Reading a nanobody's interface with a DUF6883 domain

The starting design is a 116-residue nanobody, modelled with all three binding loops (CDRs) and part of its framework against a DUF6883 domain-containing protein from Cyanobacteriota.

Target sequence: MKIPEDAIIPDPKLTQYLLILKQRNDKSKYLAQGGFYLENWQDLKTAIQNFIKENEAKEDITDEYGTYYKVIGELEGVNYCKLLVVTIWLKRAIDSQFYFVTLKPYRE

Starting nanobody: EVQLQASGGGLVQAGGSLRLSCAASRSITYDTDDGWYRQAPGKQRELVASINDDGITEYPDSVKGRFAISRDNAENTVYLQMNSLKPEDTAVYYCNTFTYLFGEFWGQGTQVTVSS

Numbering runs sequentially along each chain, not by an antibody scheme. The binder's CDR1 lies on the target's strands around Asp60 and Tyr68, its CDR2 pairs Asp53 and Asp54 with target Lys104, and its CDR3 reaches target Lys13, Tyr17 and Tyr65. Binder Asp33, Tyr37, Leu47 and Asn96 gather around Arg24, in a target loop.

All structures and outcomes here are computed predictions, not measurements. Each step makes one change to the parent sequence, the best binder so far.

1. Is Tyr100→Asn predicted to enhance affinity, reduce it or leave it alone? Reduce it. In CDR3, Tyr100 rests against target Tyr17, Val101 and Thr102 and makes a backbone hydrogen bond to Lys13. With asparagine, no reliable binding arrangement emerges, perhaps because a small amide cannot cover the same surface.

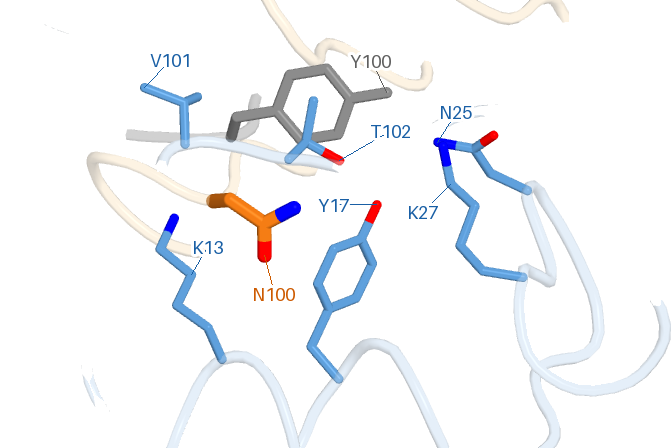
Tyr100→Asn near target Lys13, Tyr17, Val101 and Thr102, with the old side chain gray, the new one orange and target residues blue. Here and below, any dashes link polar atoms that lie close in one sampled model; the description keeps to bonds found in a majority of the models.

2. Would Tyr30→Ala tighten or loosen the modelled grip? Loosen it. This CDR1 tyrosine hydrogen-bonds to target Asp60 and lies across Ile61, Tyr68, Lys70 and Ile88. Alanine keeps no lasting contact, its methyl group presumably too short to reach those strands.

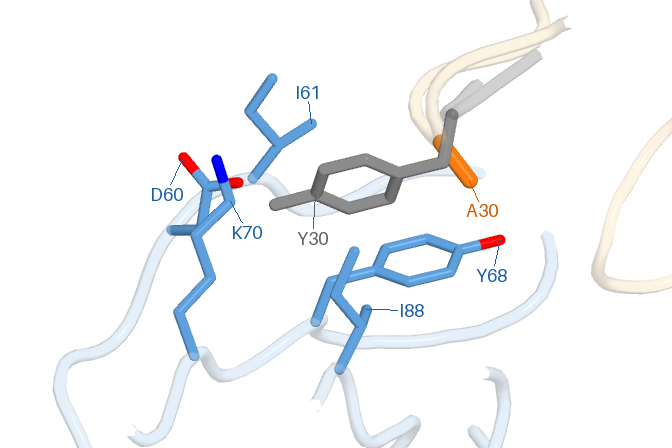
Tyr30→Ala beside target Asp60, Ile61, Tyr68, Lys70 and Ile88.

3. Is the binder improved by Thr32→Tyr? It appears not; predicted binding worsens. Thr32, in CDR1, has no stable hold on the target, and tyrosine only grazes target Asn25. Elsewhere, binder Asp31 gains bonds to target Lys27 and Thr102, and binder Arg26 meets target Tyr65, while binder Leu101 leaves target Tyr68. These exchanges do not clearly explain the decline.

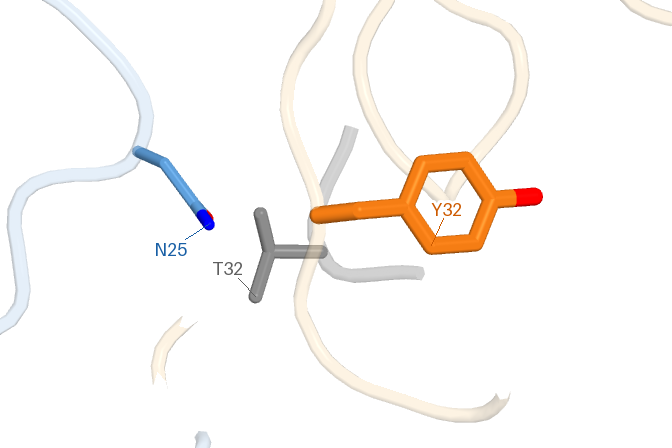
Thr32→Tyr near target Asn25.

4. Gain, loss or no change from Gly35→Tyr? A large predicted loss. Gly35, at the end of CDR1, just brushes target Arg24, and the tyrosine variant yields no dependable model of the complex. A bulky ring may crowd the binder residues surrounding that arginine.

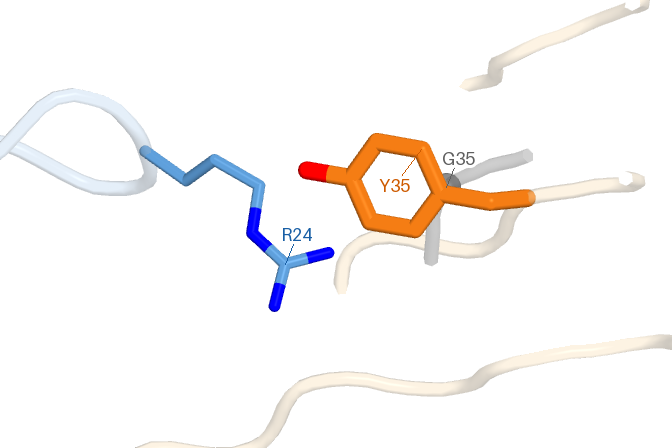
Gly35→Tyr beside target Arg24.

5. Is the Tyr100→Arg variant a stronger or weaker binder than the parent sequence? Much weaker, by prediction. The tyrosine's fit against target Tyr17, Val101 and Thr102 gives way to an uncertain placement of the binder. Arginine has length but, like asparagine, no aromatic ring, and its charge may be unwelcome near target Lys13.

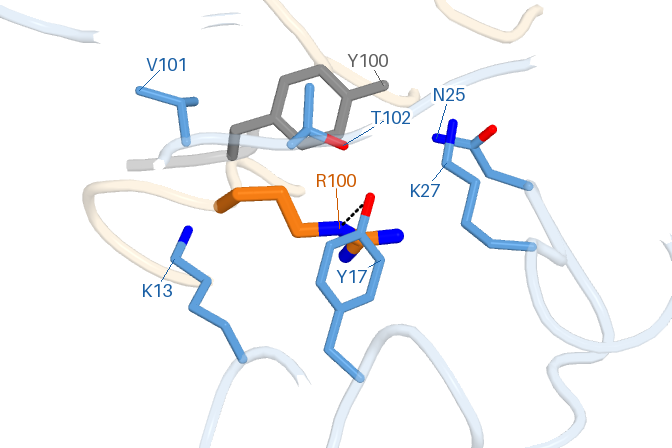
Tyr100→Arg near target Lys13, Tyr17, Val101 and Thr102.

6. How would you class Asp31→Tyr: affinity-enhancing, reducing or neutral? Enhancing, in the prediction. Neither side chain holds a consistent target contact from this CDR1 position, although neighbouring Thr32 gains a backbone hydrogen bond to target Asn25. The benefit may be indirect, as the contacts explain little. Tyr31 joins the parent sequence.

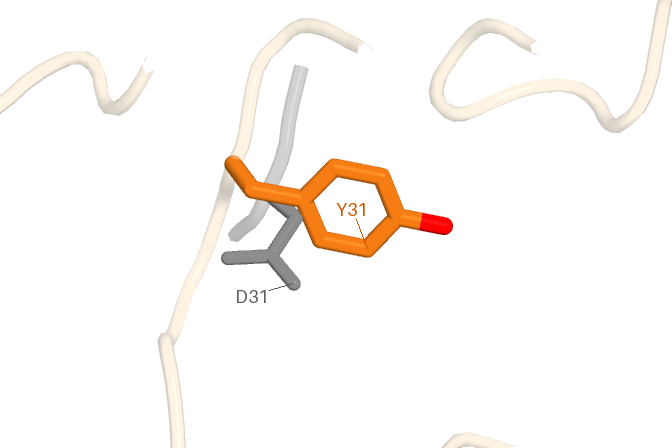
Asp31→Tyr, with no target residue close enough to be drawn.

7. Should we expect Tyr100→Asp to tighten or loosen the hold? Loosen it. Aspartate keeps the backbone bond to target Lys13, and both touches and hydrogen-bonds to Tyr17 and Thr102. However, it loses target Val101, and binder Asn52 parts from target Asn25. New polar bonds apparently do not make up for the ring's nonpolar surface.

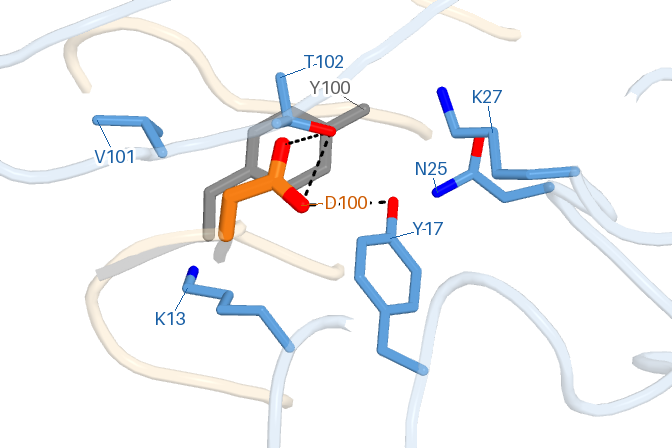
Tyr100→Asp near target Lys13, Tyr17, Val101 and Thr102.

8. Does Gly35→Gln improve the binder? It seems not; computed binding weakens. Glutamine skims target Arg24 much as glycine does, but CDR1 rearranges. Binder Tyr31 takes over target Tyr68 and Ile88 from Tyr30, and a hydrogen bond to target Asn25 passes from Thr32 to Asp33. The added side chain seems to disturb the loop while contributing little itself.

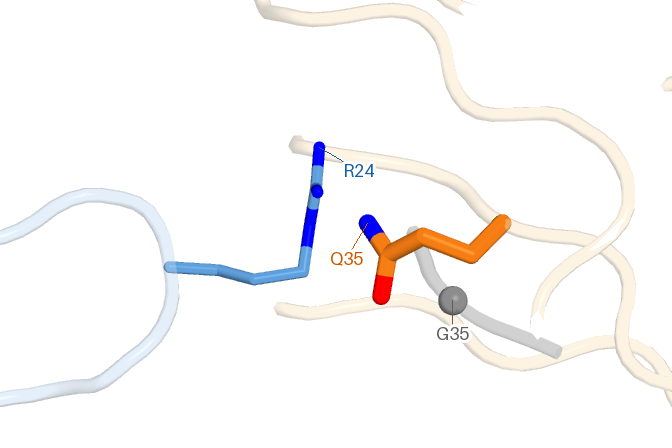
Gly35→Gln beside target Arg24.

9. Does Gly35→Ser bring a gain, a loss or no change? A predicted loss. Serine adds a hydrogen bond to target Arg24, but binder Asp33 stops nestling against that arginine and binder Leu47 leaves target Gln23. The bond to target Asn25 again moves from Thr32 to Asp33. Since even serine costs something, the site probably needs glycine's tiny size or backbone freedom.

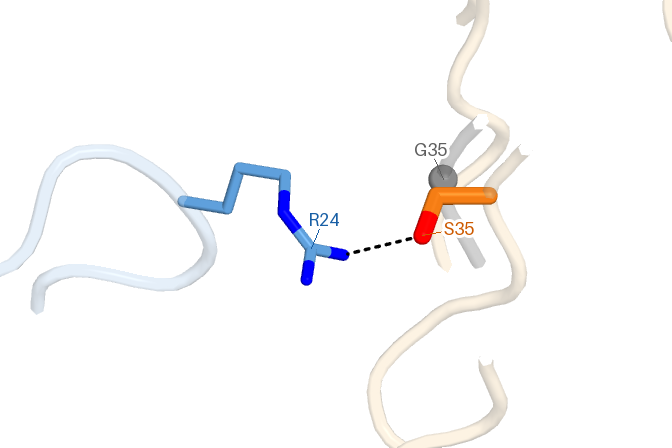
Gly35→Ser beside target Arg24.

10. Does Thr29→Gly make a stronger or weaker binder than the parent sequence? Far stronger, in the model. Threonine's hydrogen bond to target Asp63 and its contact with Tyr68 dwindle to glancing touches, but the surrounding CDR1 resettles. Backbone hydrogen bonds form from binder Ser27 to target Tyr65, and from binder Tyr30 to target Asp63 and Tyr68. In exchange, Tyr30 releases target Asp60 and Lys70, and binder Arg26 loses its salt bridge to target Glu64. Glycine plausibly lets the loop bend into a closer fit. Gly29 is carried forward alongside Tyr31.

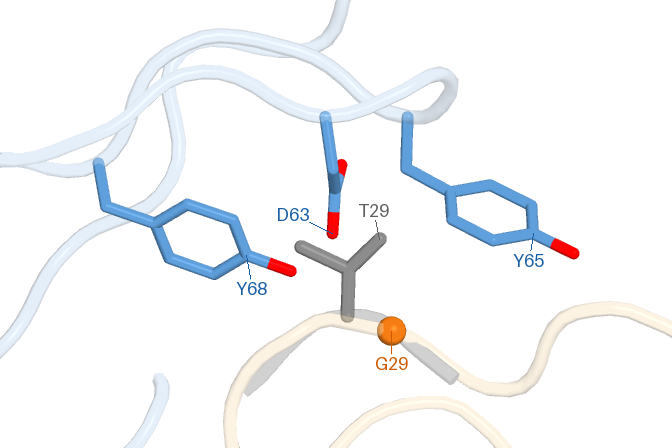
Thr29→Gly near target Asp63, Tyr65 and Tyr68, with the old binder laid onto the new pose.

11. Where does Tyr31→Ser fall: enhancing, reducing or neutral? It sharply reduces predicted affinity. In the current parent sequence, Tyr31 hydrogen-bonds to target Asp60 and leans on Tyr68 and Ile88. Serine sustains none of this, and binder Tyr30 loses its backbone bond to target Asp63, though binder Ile56 picks up target Arg107. In this arrangement, the ring seems needed to cover the strands and carry its hydroxyl to Asp60.

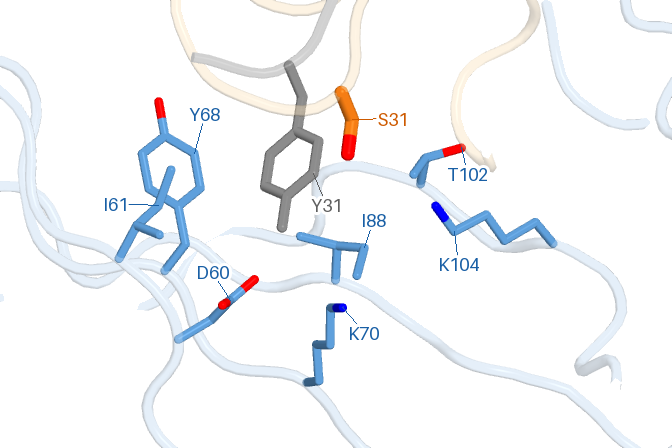
Tyr31→Ser near target Asp60, Tyr68 and Ile88.

12. Would Asp34→Glu tighten or loosen the predicted grip? Neither, likely. Both acids make only marginal contact with target Arg24 from this CDR1 position. A longer side chain with the same charge finds nothing new, and the parent sequence keeps Asp34.

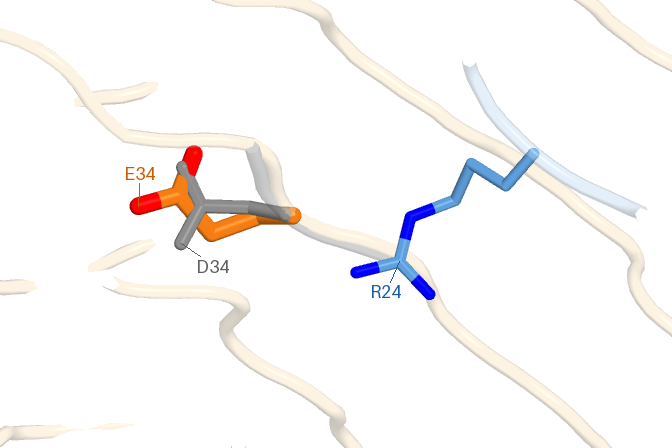
Asp34→Glu beside target Arg24.

13. Is Tyr100→Trp an improvement? Apparently not; modelled binding worsens greatly. Tryptophan keeps target Val101 but shifts toward Tyr68 and Leu90, abandoning Tyr17, Thr102 and the hydrogen bonds that tyrosine now makes to Lys13 and Asn25. Binder Leu101 loses target Leu90, while binder Asp53 draws closer to target Lys104. Being aromatic is evidently not enough; the site seems to suit tyrosine's particular size and hydroxyl.

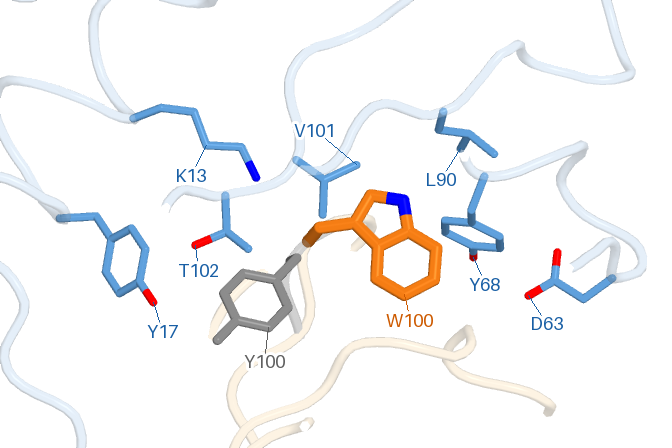
Tyr100→Trp among target Lys13, Tyr17, Tyr68, Leu90, Val101 and Thr102.

14. And Tyr30→Leu: gain, loss or no change? A heavy computed loss. Leucine still sits against target Ile61 and Tyr68, but the backbone bonds to Asp63 and Tyr68 disappear, and binder Leu101 slips off target Leu90. The flat ring may position the loop in a way that neither leucine nor alanine can.

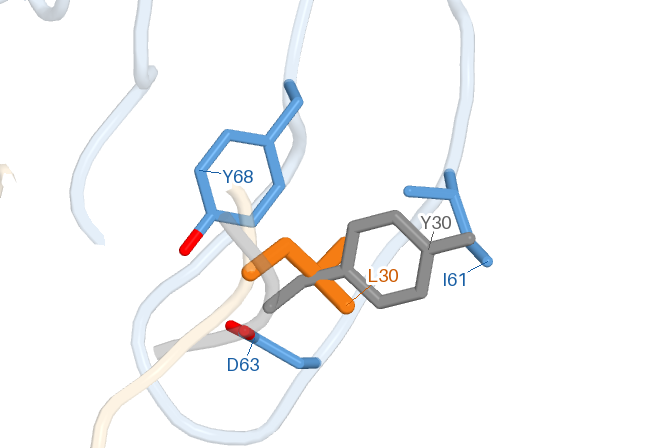
Tyr30→Leu beside target Ile61, Asp63 and Tyr68.

15. Is the Leu101→Thr variant expected to bind more strongly or more weakly than the parent sequence? Much more weakly. From CDR3, leucine presses against target Tyr65 and Leu90, whereas threonine only skirts Lys13, Tyr68 and Leu90. Binder Arg26 regains its salt bridge to target Glu64, yet the shorter, more polar threonine probably leaves a hydrophobic patch poorly covered.

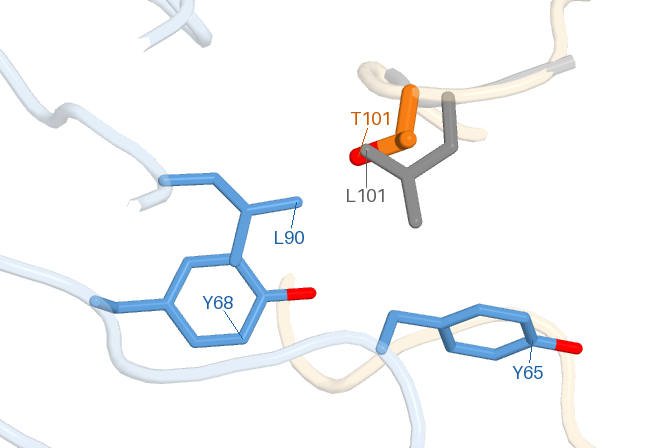
Leu101→Thr near target Tyr65, Tyr68 and Leu90.

16. Would you call Asn96→Gln affinity-enhancing, reducing or neutral? Reducing, as predicted. Asn96, in CDR3, lies against target Arg24 and holds it through both side-chain and backbone hydrogen bonding. Glutamine keeps only the side-chain bonding. Binder Asp33 also loses its backbone bond to Arg24, Leu47 leaves target Gln23, and Tyr100 loses its bond to target Asn25. One extra methylene may be enough to nudge this target loop away.

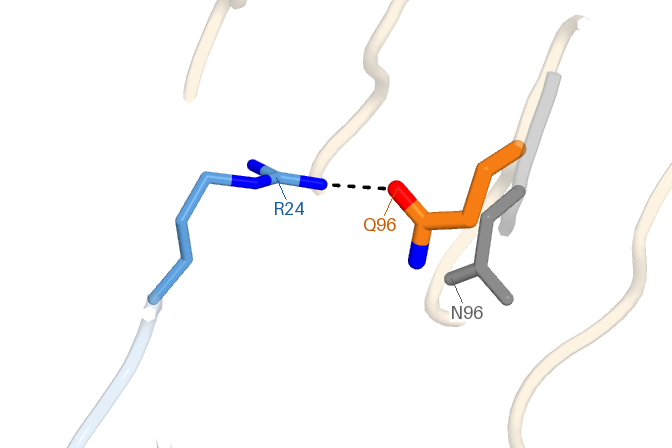
Asn96→Gln beside target Arg24.

The best design overall comes from step 10 and carries Thr29→Gly/Asp31→Tyr. It is predicted to bind far better than the start, with a confidently modelled interface.

Final nanobody: EVQLQASGGGLVQAGGSLRLSCAASRSIGYYTDDGWYRQAPGKQRELVASINDDGITEYPDSVKGRFAISRDNAENTVYLQMNSLKPEDTAVYYCNTFTYLFGEFWGQGTQVTVSS

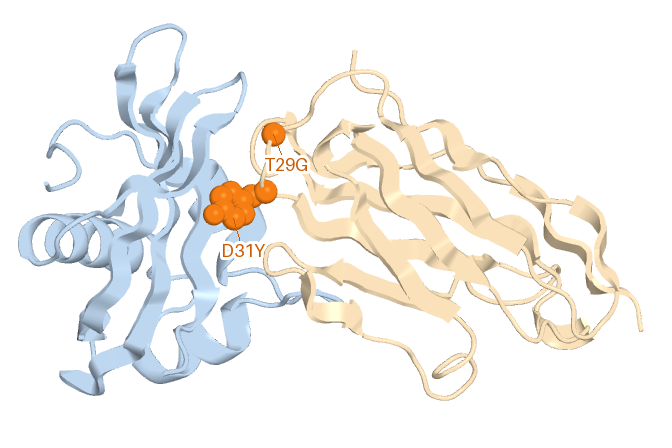
The whole final complex, with the target pale blue, the binder pale orange and the changes Thr29→Gly/Asp31→Tyr as orange spheres.

For this target, the predictions favor a flexible glycine at binder position 29, followed by tyrosines at 30 and 31 to cover the strands around target Asp60, Ile61, Tyr68 and Ile88. In CDR3, they favor tyrosine at 100, facing target Tyr17, Val101 and Thr102, and hydrophobic leucine at 101, facing target Tyr65 and Leu90. Near target Arg24, they favor glycine at binder position 35 and the short amide of Asn96, while position 34 accepts either acid. Salt bridges from binder Asp33 to target Arg24, and from binder Asp53 and Asp54 to target Lys104, also support the modelled interface, though no step varies them.

The predictions argue against adding bulk at binder positions 32, 35 or 96, shrinking the side chains at 30, 31 or 101, and replacing Tyr100, even with another aromatic. A new hydrogen bond is no reason by itself to keep a change if the close fit around it suffers.